# Designing a minibinder against a plasmid stabilization protein

The target is a plasmid stabilization protein.

Target sequence: MDIELTNFFKKKAQKLIKKDPSLNSALKKQINLFRSNPFYPSLHLHKLQGKRSEQYAIKIKSDLRALSIKSMDKKDTYIFFDLVTHDEY

Starting binder sequence: MTKEKLETLKKIVKEMPKNPRAVRRAVMFLLANSVNSDSELIDEILEAFRNGDEKKIKELLLKFLKEQQ

Co-folded model of the target and the binder:
Amino acid sequence: MDIELTNFFKKKAQKLIKKDPSLNSALKKQINLFRSNPFYPSLHLHKLQGKRSEQYAIKIKSDLRALSIKSMDKKDTYIFFDLVTHDEY
Amino acid sequence: MTKEKLETLKKIVKEMPKNPRAVRRAVMFLLANSVNSDSELIDEILEAFRNGDEKKIKELLLKFLKEQQ
């Protein structure tokens, strides 16, 4: 699976890593798993509902999720745009 | 963002008064087509989107389109 990371996503990740350095390795691990197979059970890939319709979430660690959308122009590509806690859904 | 993509965004934004889903569509389209952008305005749009501030999203999208002229 191909991925793209928006600049907003990268900036958000750096802010969160500054507060919790262990996030750096967790984020790299989960992104690499997604590239290899987005259906790995530990990713918990799922499509969101309601106000987040057409968005997808994967688990990064404990309470943190990465949000993405499917590319309209590139097949088999997800564009990761945000990092949120589960309660912020 | 290409000229063609920008024209598509303009069409989606024009629908906002009549179609509540057009705001979300505009933001998703902008995200998909601005991956490598360092625009502070795009960052503000995404922050407003995260907060659910639809009025602010609309204002910022119109400002973005003005700046692209």

Nothing here is measured; every structure and outcome is a computed prediction.

## Trial 1: R24H/N33L

In binder helix 2, Arg24 hydrogen-bonds to the backbone of target Ser53, and Asn33 grazes target Asp73. Predicted binding is essentially unchanged, so the starting sequence remains the working design. His24 keeps the hydrogen bond and Leu33 makes no lasting contact, which may explain why little changes.

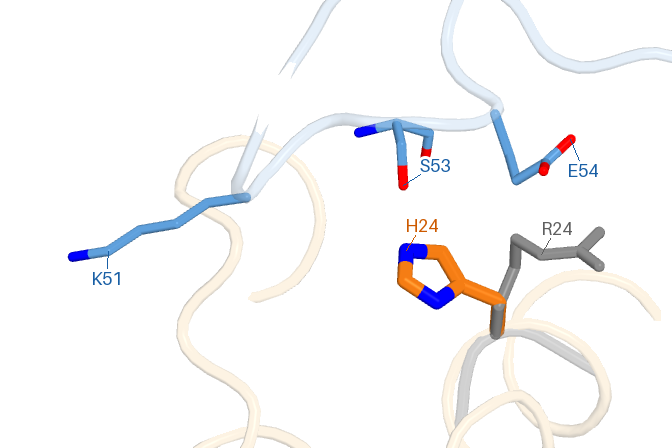
R24H near target Lys51, Ser53 and Glu54, with the old binder overlaid on the new pose (old side chain gray, new orange, target residues blue). These views use one predicted model apiece and draw its polar contacts as dashes; the text follows the consensus of the predictions, so the two can differ.

## Trial 2: A32T

Ala32, in binder helix 2, only brushes target Ile69 and Ile79. The variant comes out far ahead in the prediction and becomes the working design. Thr32 hydrogen-bonds to the backbone of target Met72 and nestles against Met72, Asp73 and Ile79, while binder Met28 and Leu31 gain contacts too. Threonine probably fills space that alanine leaves empty, with a backbone partner to satisfy its hydroxyl.

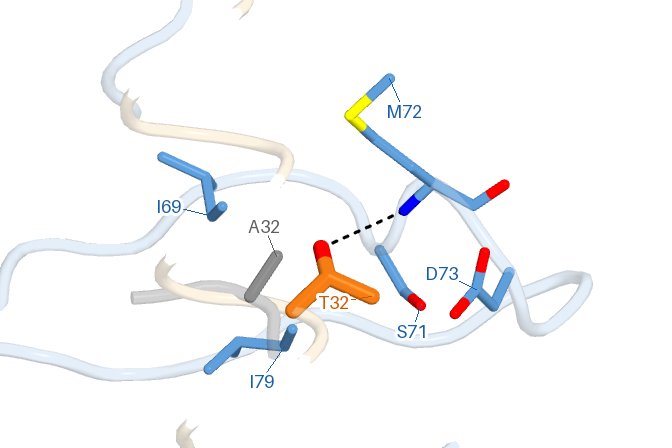
A32T with target Ile69, Ser71, Met72, Asp73 and Ile79.

## Trial 3: L31I/F49W

Binder Leu31, in helix 2, lies against target Thr6, Ile69, Ile79 and Phe81. Binder Phe49, in helix 3, touches target Gln55, Ile69 and Phe81, and its backbone hydrogen-bonds to Gln55. Computed binding goes up, and both changes are carried forward.

Ile31 keeps the hydrophobic contacts but leaves Thr6, while Trp49 rests on Gln55 and Phe81. The new shapes may fit this nonpolar patch better, but the contacts do not clearly explain the gain, and neither change can be credited alone.

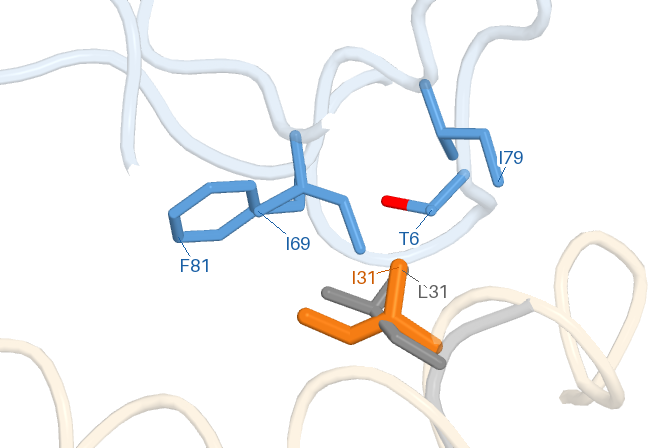
L31I with target Thr6, Ile69, Ile79 and Phe81.

## Trial 4: F29D/V35K

Phe29, in binder helix 2, leans on target Met72. Val35, in the following loop, touches target Glu4 and Ile79 and shares a backbone hydrogen bond with target Asn7. The variant is predicted to bind far more weakly and is dropped. No reliable bound arrangement emerges. Charging two nonpolar contacts is a plausible cause, though either change could be responsible.

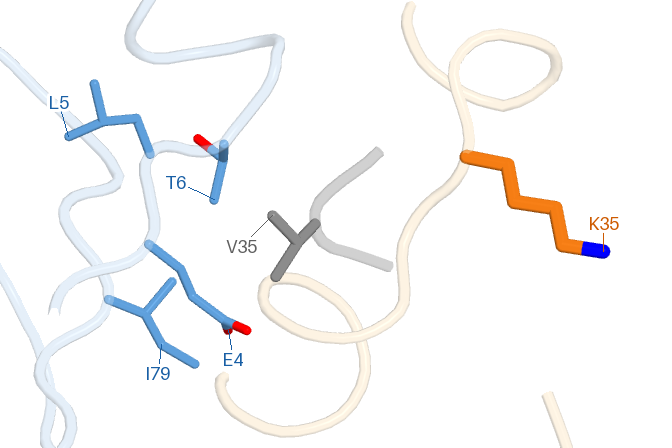
V35K, overlaid on the earlier pose, with target Glu4, Leu5, Thr6 and Ile79.

## Trial 5: R25M

Arg25, in binder helix 2, just reaches target Met72. Computed binding holds steady, and the working design stays. Met25 makes the same marginal contact, suggesting that it sits too far out to bury much surface.

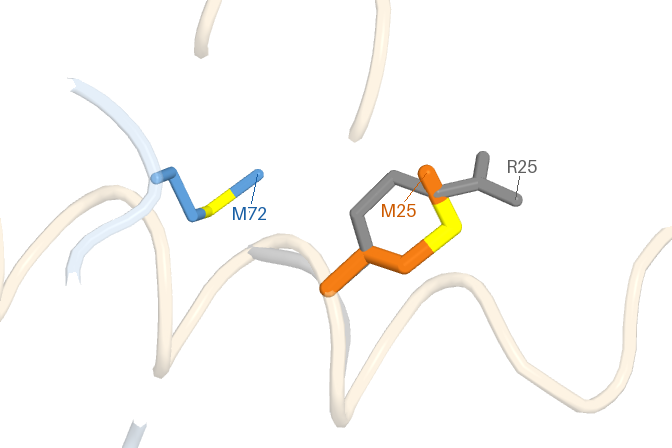
R25M beside target Met72.

## Trial 6: S37Y

The backbone of binder loop residue Ser37 hydrogen-bonds to target Asn7. The variant comes out about level in the prediction and is not kept. Tyr37 only skims Asn7, so that particular bond appears dispensable.

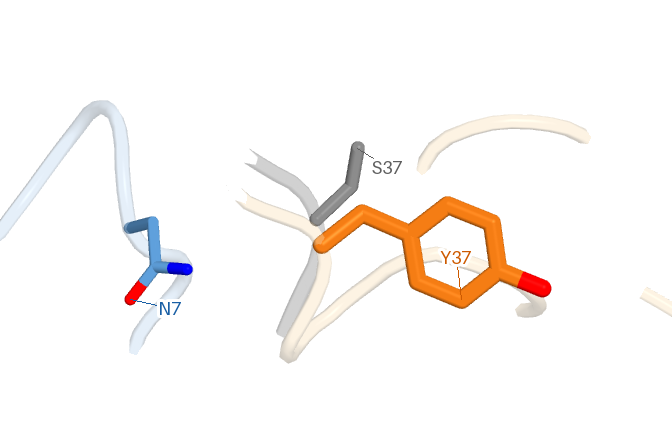
S37Y beside target Asn7.

## Trial 7: R50F

Arg50, in binder helix 3, forms a salt bridge with target Asp82. It also touches target Phe8 and Val84, bonds through its backbone to Arg52, and lies near the like-charged Lys12. Predicted binding is greatly reduced, so arginine stays.

Phe50 keeps the backbone bond and contacts target Arg52, Leu67, Val84, Glu88 and Tyr89. This new packing apparently cannot replace the salt bridge and the Phe8 contact.

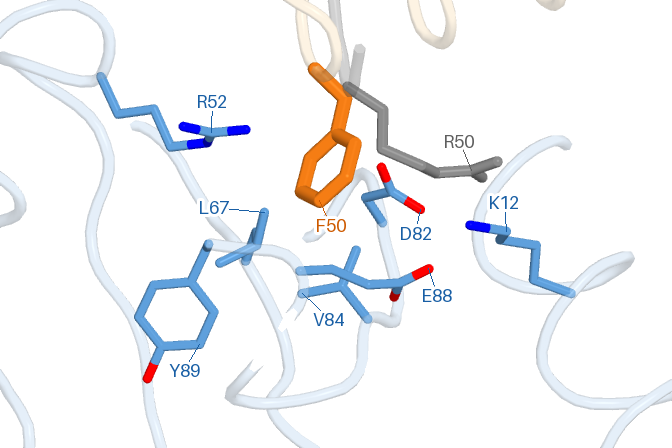
R50F with target Lys12, Arg52, Leu67, Asp82, Val84, Glu88 and Tyr89.

## Trial 8: R25V

Binder Arg25, at the fringe of target Met72, now becomes valine. The variant is predicted to bind about as well and is not adopted. Val25 scarcely meets Met72 either, so charge and length seem to matter little here.

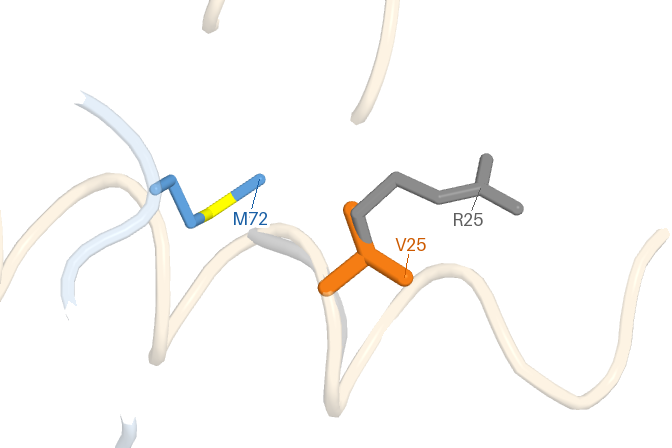
R25V beside target Met72.

## Trial 9: V35Y/R50D

Binder Val35 sits against target Glu4 and Ile79, while binder Arg50 pairs with target Asp82. Computed binding goes down sharply, and both changes are discarded.

Tyr35 keeps valine's contacts, adding target Thr6 and a hydrogen bond to Lys74. Asp50 forms a salt bridge with target Arg52 but brings negative charge close to Asp82. Turning that attraction into repulsion is the likelier cause, although tyrosine is not tested alone.

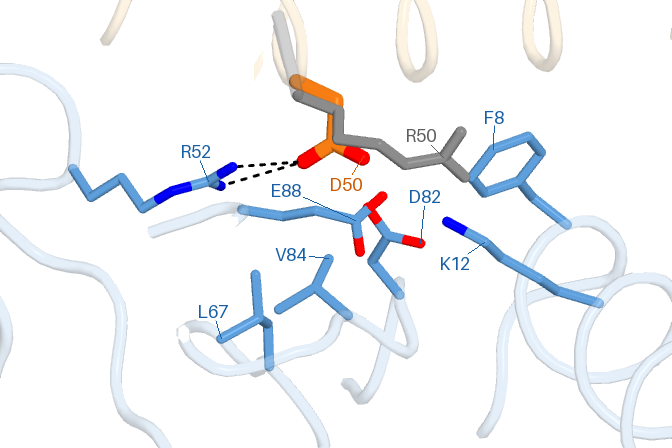
R50D with target residues including Phe8, Lys12, Arg52 and Asp82.

## Trial 10: M28Y/S37P

Met28, in binder helix 2, lies along target Glu54 and Ile69, and the backbone of binder Ser37 bonds to target Asn7. This pair comes out far behind in the prediction and is rejected. The binder has no dependable placement from which to read contacts. A rigid ring might crowd methionine's site, or proline might distort the loop.

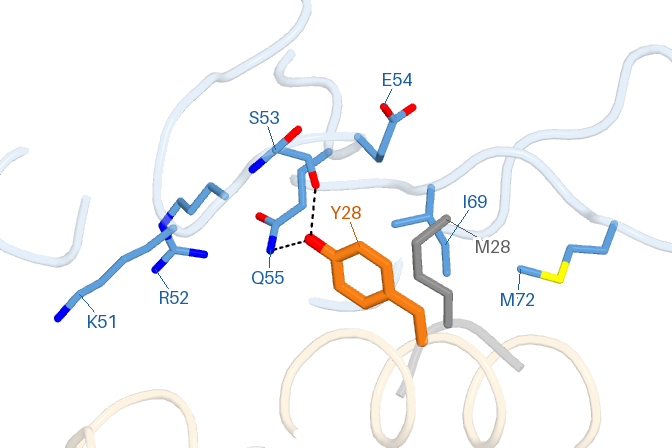
M28Y with target Lys51 through Gln55, Ile69 and Met72.

## Trial 11: R24M/R50M

In the working design, Arg24 contacts target Ser53 and Glu54, and Arg50 bridges to target Asp82. The variant is predicted to bind much worse, so both arginines remain. Met24 touches only Glu54, and Met50 retains just its backbone bond to target Arg52. A long side chain without charge seems insufficient at position 50, though the change at 24 may contribute.

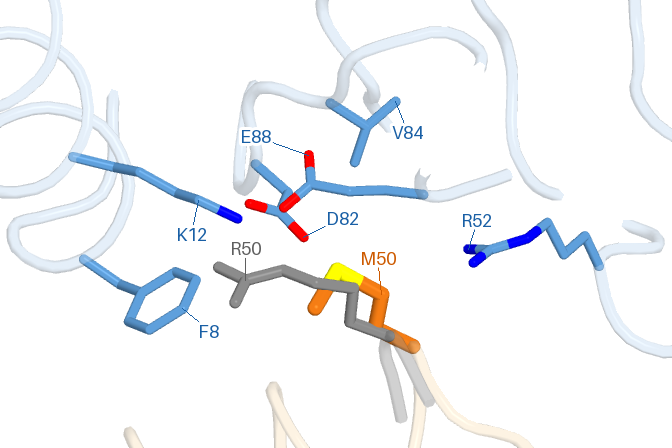
R50M with target Phe8, Lys12, Arg52, Asp82, Val84 and Glu88.

## Trial 12: I31Q/R50M

Binder Ile31 covers target Ile69, Ile79 and Phe81, while binder Arg50 engages target Asp82. Predicted binding is strongly reduced, and the working design stands.

The binder now docks differently. Gln31 touches Phe81 and hydrogen-bonds to Asp82, while Met50 lies against target Phe8, Lys11, Lys12 and Lys15. Losing both a hydrophobic anchor and the salt bridge probably undermines the earlier arrangement.

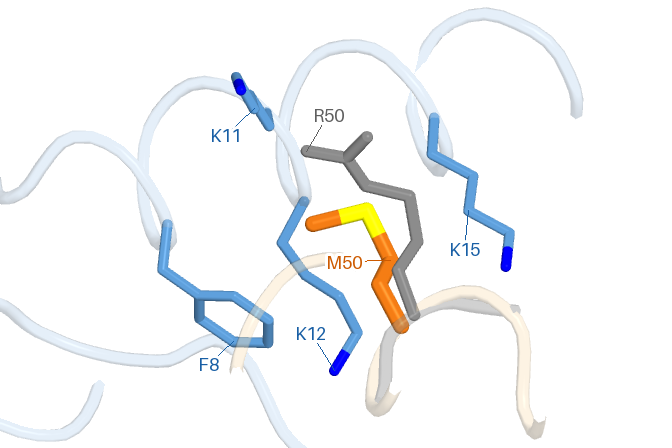
R50M near target Phe8, Lys11, Lys12 and Lys15, with the old binder overlaid on the new pose.

## Trial 13: M28R/N36D

Binder Met28 contacts target Glu54 and Ile69, and binder loop residue Asn36 bonds through its backbone to target Asn7. Computed binding goes down, and neither change is kept.

Arg28 forms a salt bridge with Glu54, touches target Ile69, Lys70 and Met72, and bonds to the Lys70 backbone. Asp36 keeps its backbone bond. However, binder Ser37 loses its bond to Asn7, and binder Glu47 and Arg50 leave target Phe8. These losses elsewhere may outweigh the local gains.

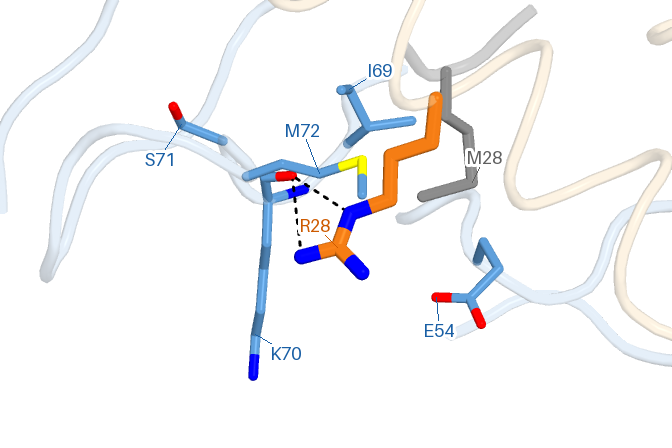
M28R with target Glu54, Ile69, Lys70, Ser71 and Met72.

## Trial 14: D38H

Asp38, in the binder loop, hydrogen-bonds to target Asn7. Predicted binding hardly moves, so aspartate stays. His38 also bonds to Asn7, suggesting that this contact needs no negative charge.

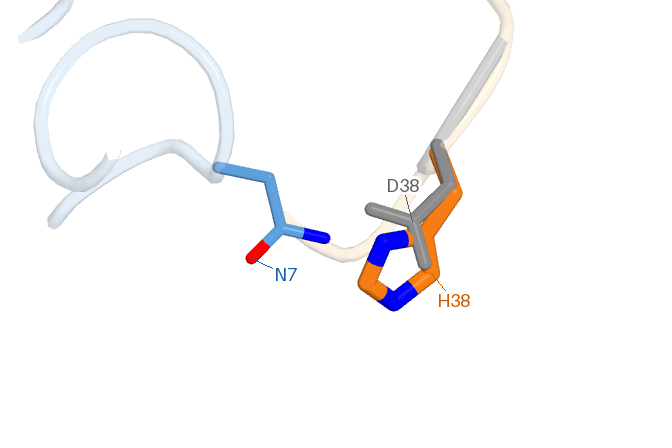
D38H beside target Asn7.

## Trial 15: I31L/L46I

Binder Ile31 touches target Ile69, Ile79 and Phe81, and Leu46, in binder helix 3, touches target Phe8. The variant is predicted to bind more weakly and is set aside.

Leu31 misses Ile79, while Ile46 keeps Phe8 and adds target Phe81 and Asp82. Binder Arg50 loses its Phe8 contact and its backbone bond to target Arg52. Together with trial 3, this hints at a preference for isoleucine at 31, but neither trial isolates it.

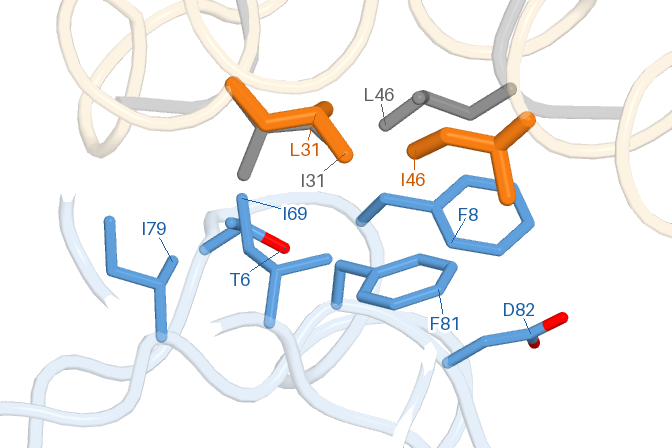
I31L/L46I with target Thr6, Phe8, Ile69, Ile79, Phe81 and Asp82.

## Trial 16: F29R/D38A

Binder Phe29 rests on target Met72, and binder Asp38 hydrogen-bonds to target Asn7. Computed binding goes down steeply, and the pair is rejected. The prediction yields no trustworthy complex. Arginine may suit the nonpolar Met72 poorly and alanine has no side-chain hydrogen bond to offer, but the effects cannot be separated.

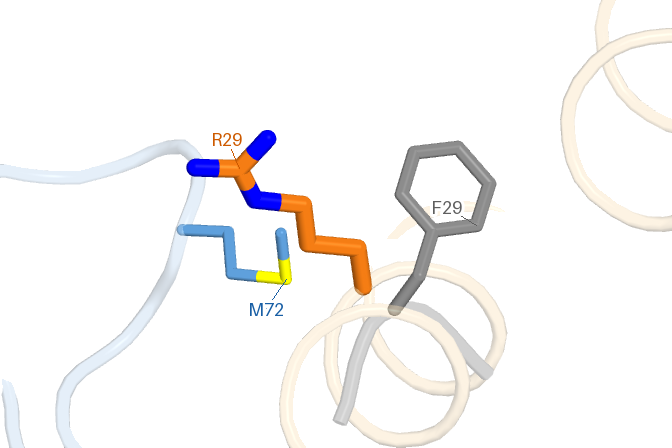
F29R, overlaid on the earlier pose, beside target Met72.

## The final design

The best design carries L31I/A32T/F49W and is predicted to bind far more tightly than the starting binder, with a confidently modelled interface.

Final sequence: MTKEKLETLKKIVKEMPKNPRAVRRAVMFLITNSVNSDSELIDEILEAWRNGDEKKIKELLLKFLKEQQ

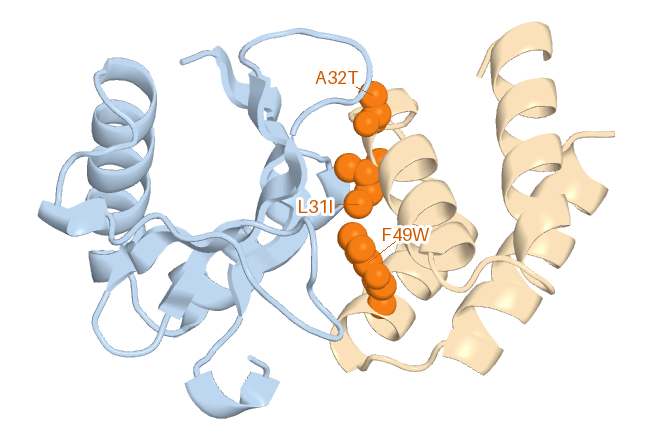
The final complex, with the target pale blue, the binder pale orange and the changed side chains as orange spheres.

## What this target wants from a binder

The predictions favor threonine at binder position 32, where it bonds to the backbone of target Met72. They also favor arginine at 50, opposite target Asp82: every variant that replaces it falls far behind, including one with no other change.

Nonpolar side chains appear to suit the patch formed by target Ile69, Met72, Ile79 and Phe81. Binder Ile31 and Trp49 are favored as a pair, alongside Met28, Phe29 and Val35. Variants with charge at 28, 29 or 35, glutamine at 31, tyrosine at 28 or proline at 37 are disfavored, although each also carries a second change.

In the model, the binder loop from 35 to 38 holds target Asn7 mainly through backbone hydrogen bonds. Binder Asp43, Leu46 and Glu47 cover target Phe8. Salt bridges from binder Lys5 and Asp43 to target Asp73 and Lys11, respectively, persist but go untested. Binder position 25 tolerates both replacements tried, and S37Y, D38H and R24H/N33L are likewise about neutral. Overall, the predictions favor filling out a marginal contact such as position 32, while avoiding changes that sacrifice the Asp82 salt bridge or the hydrophobic packing.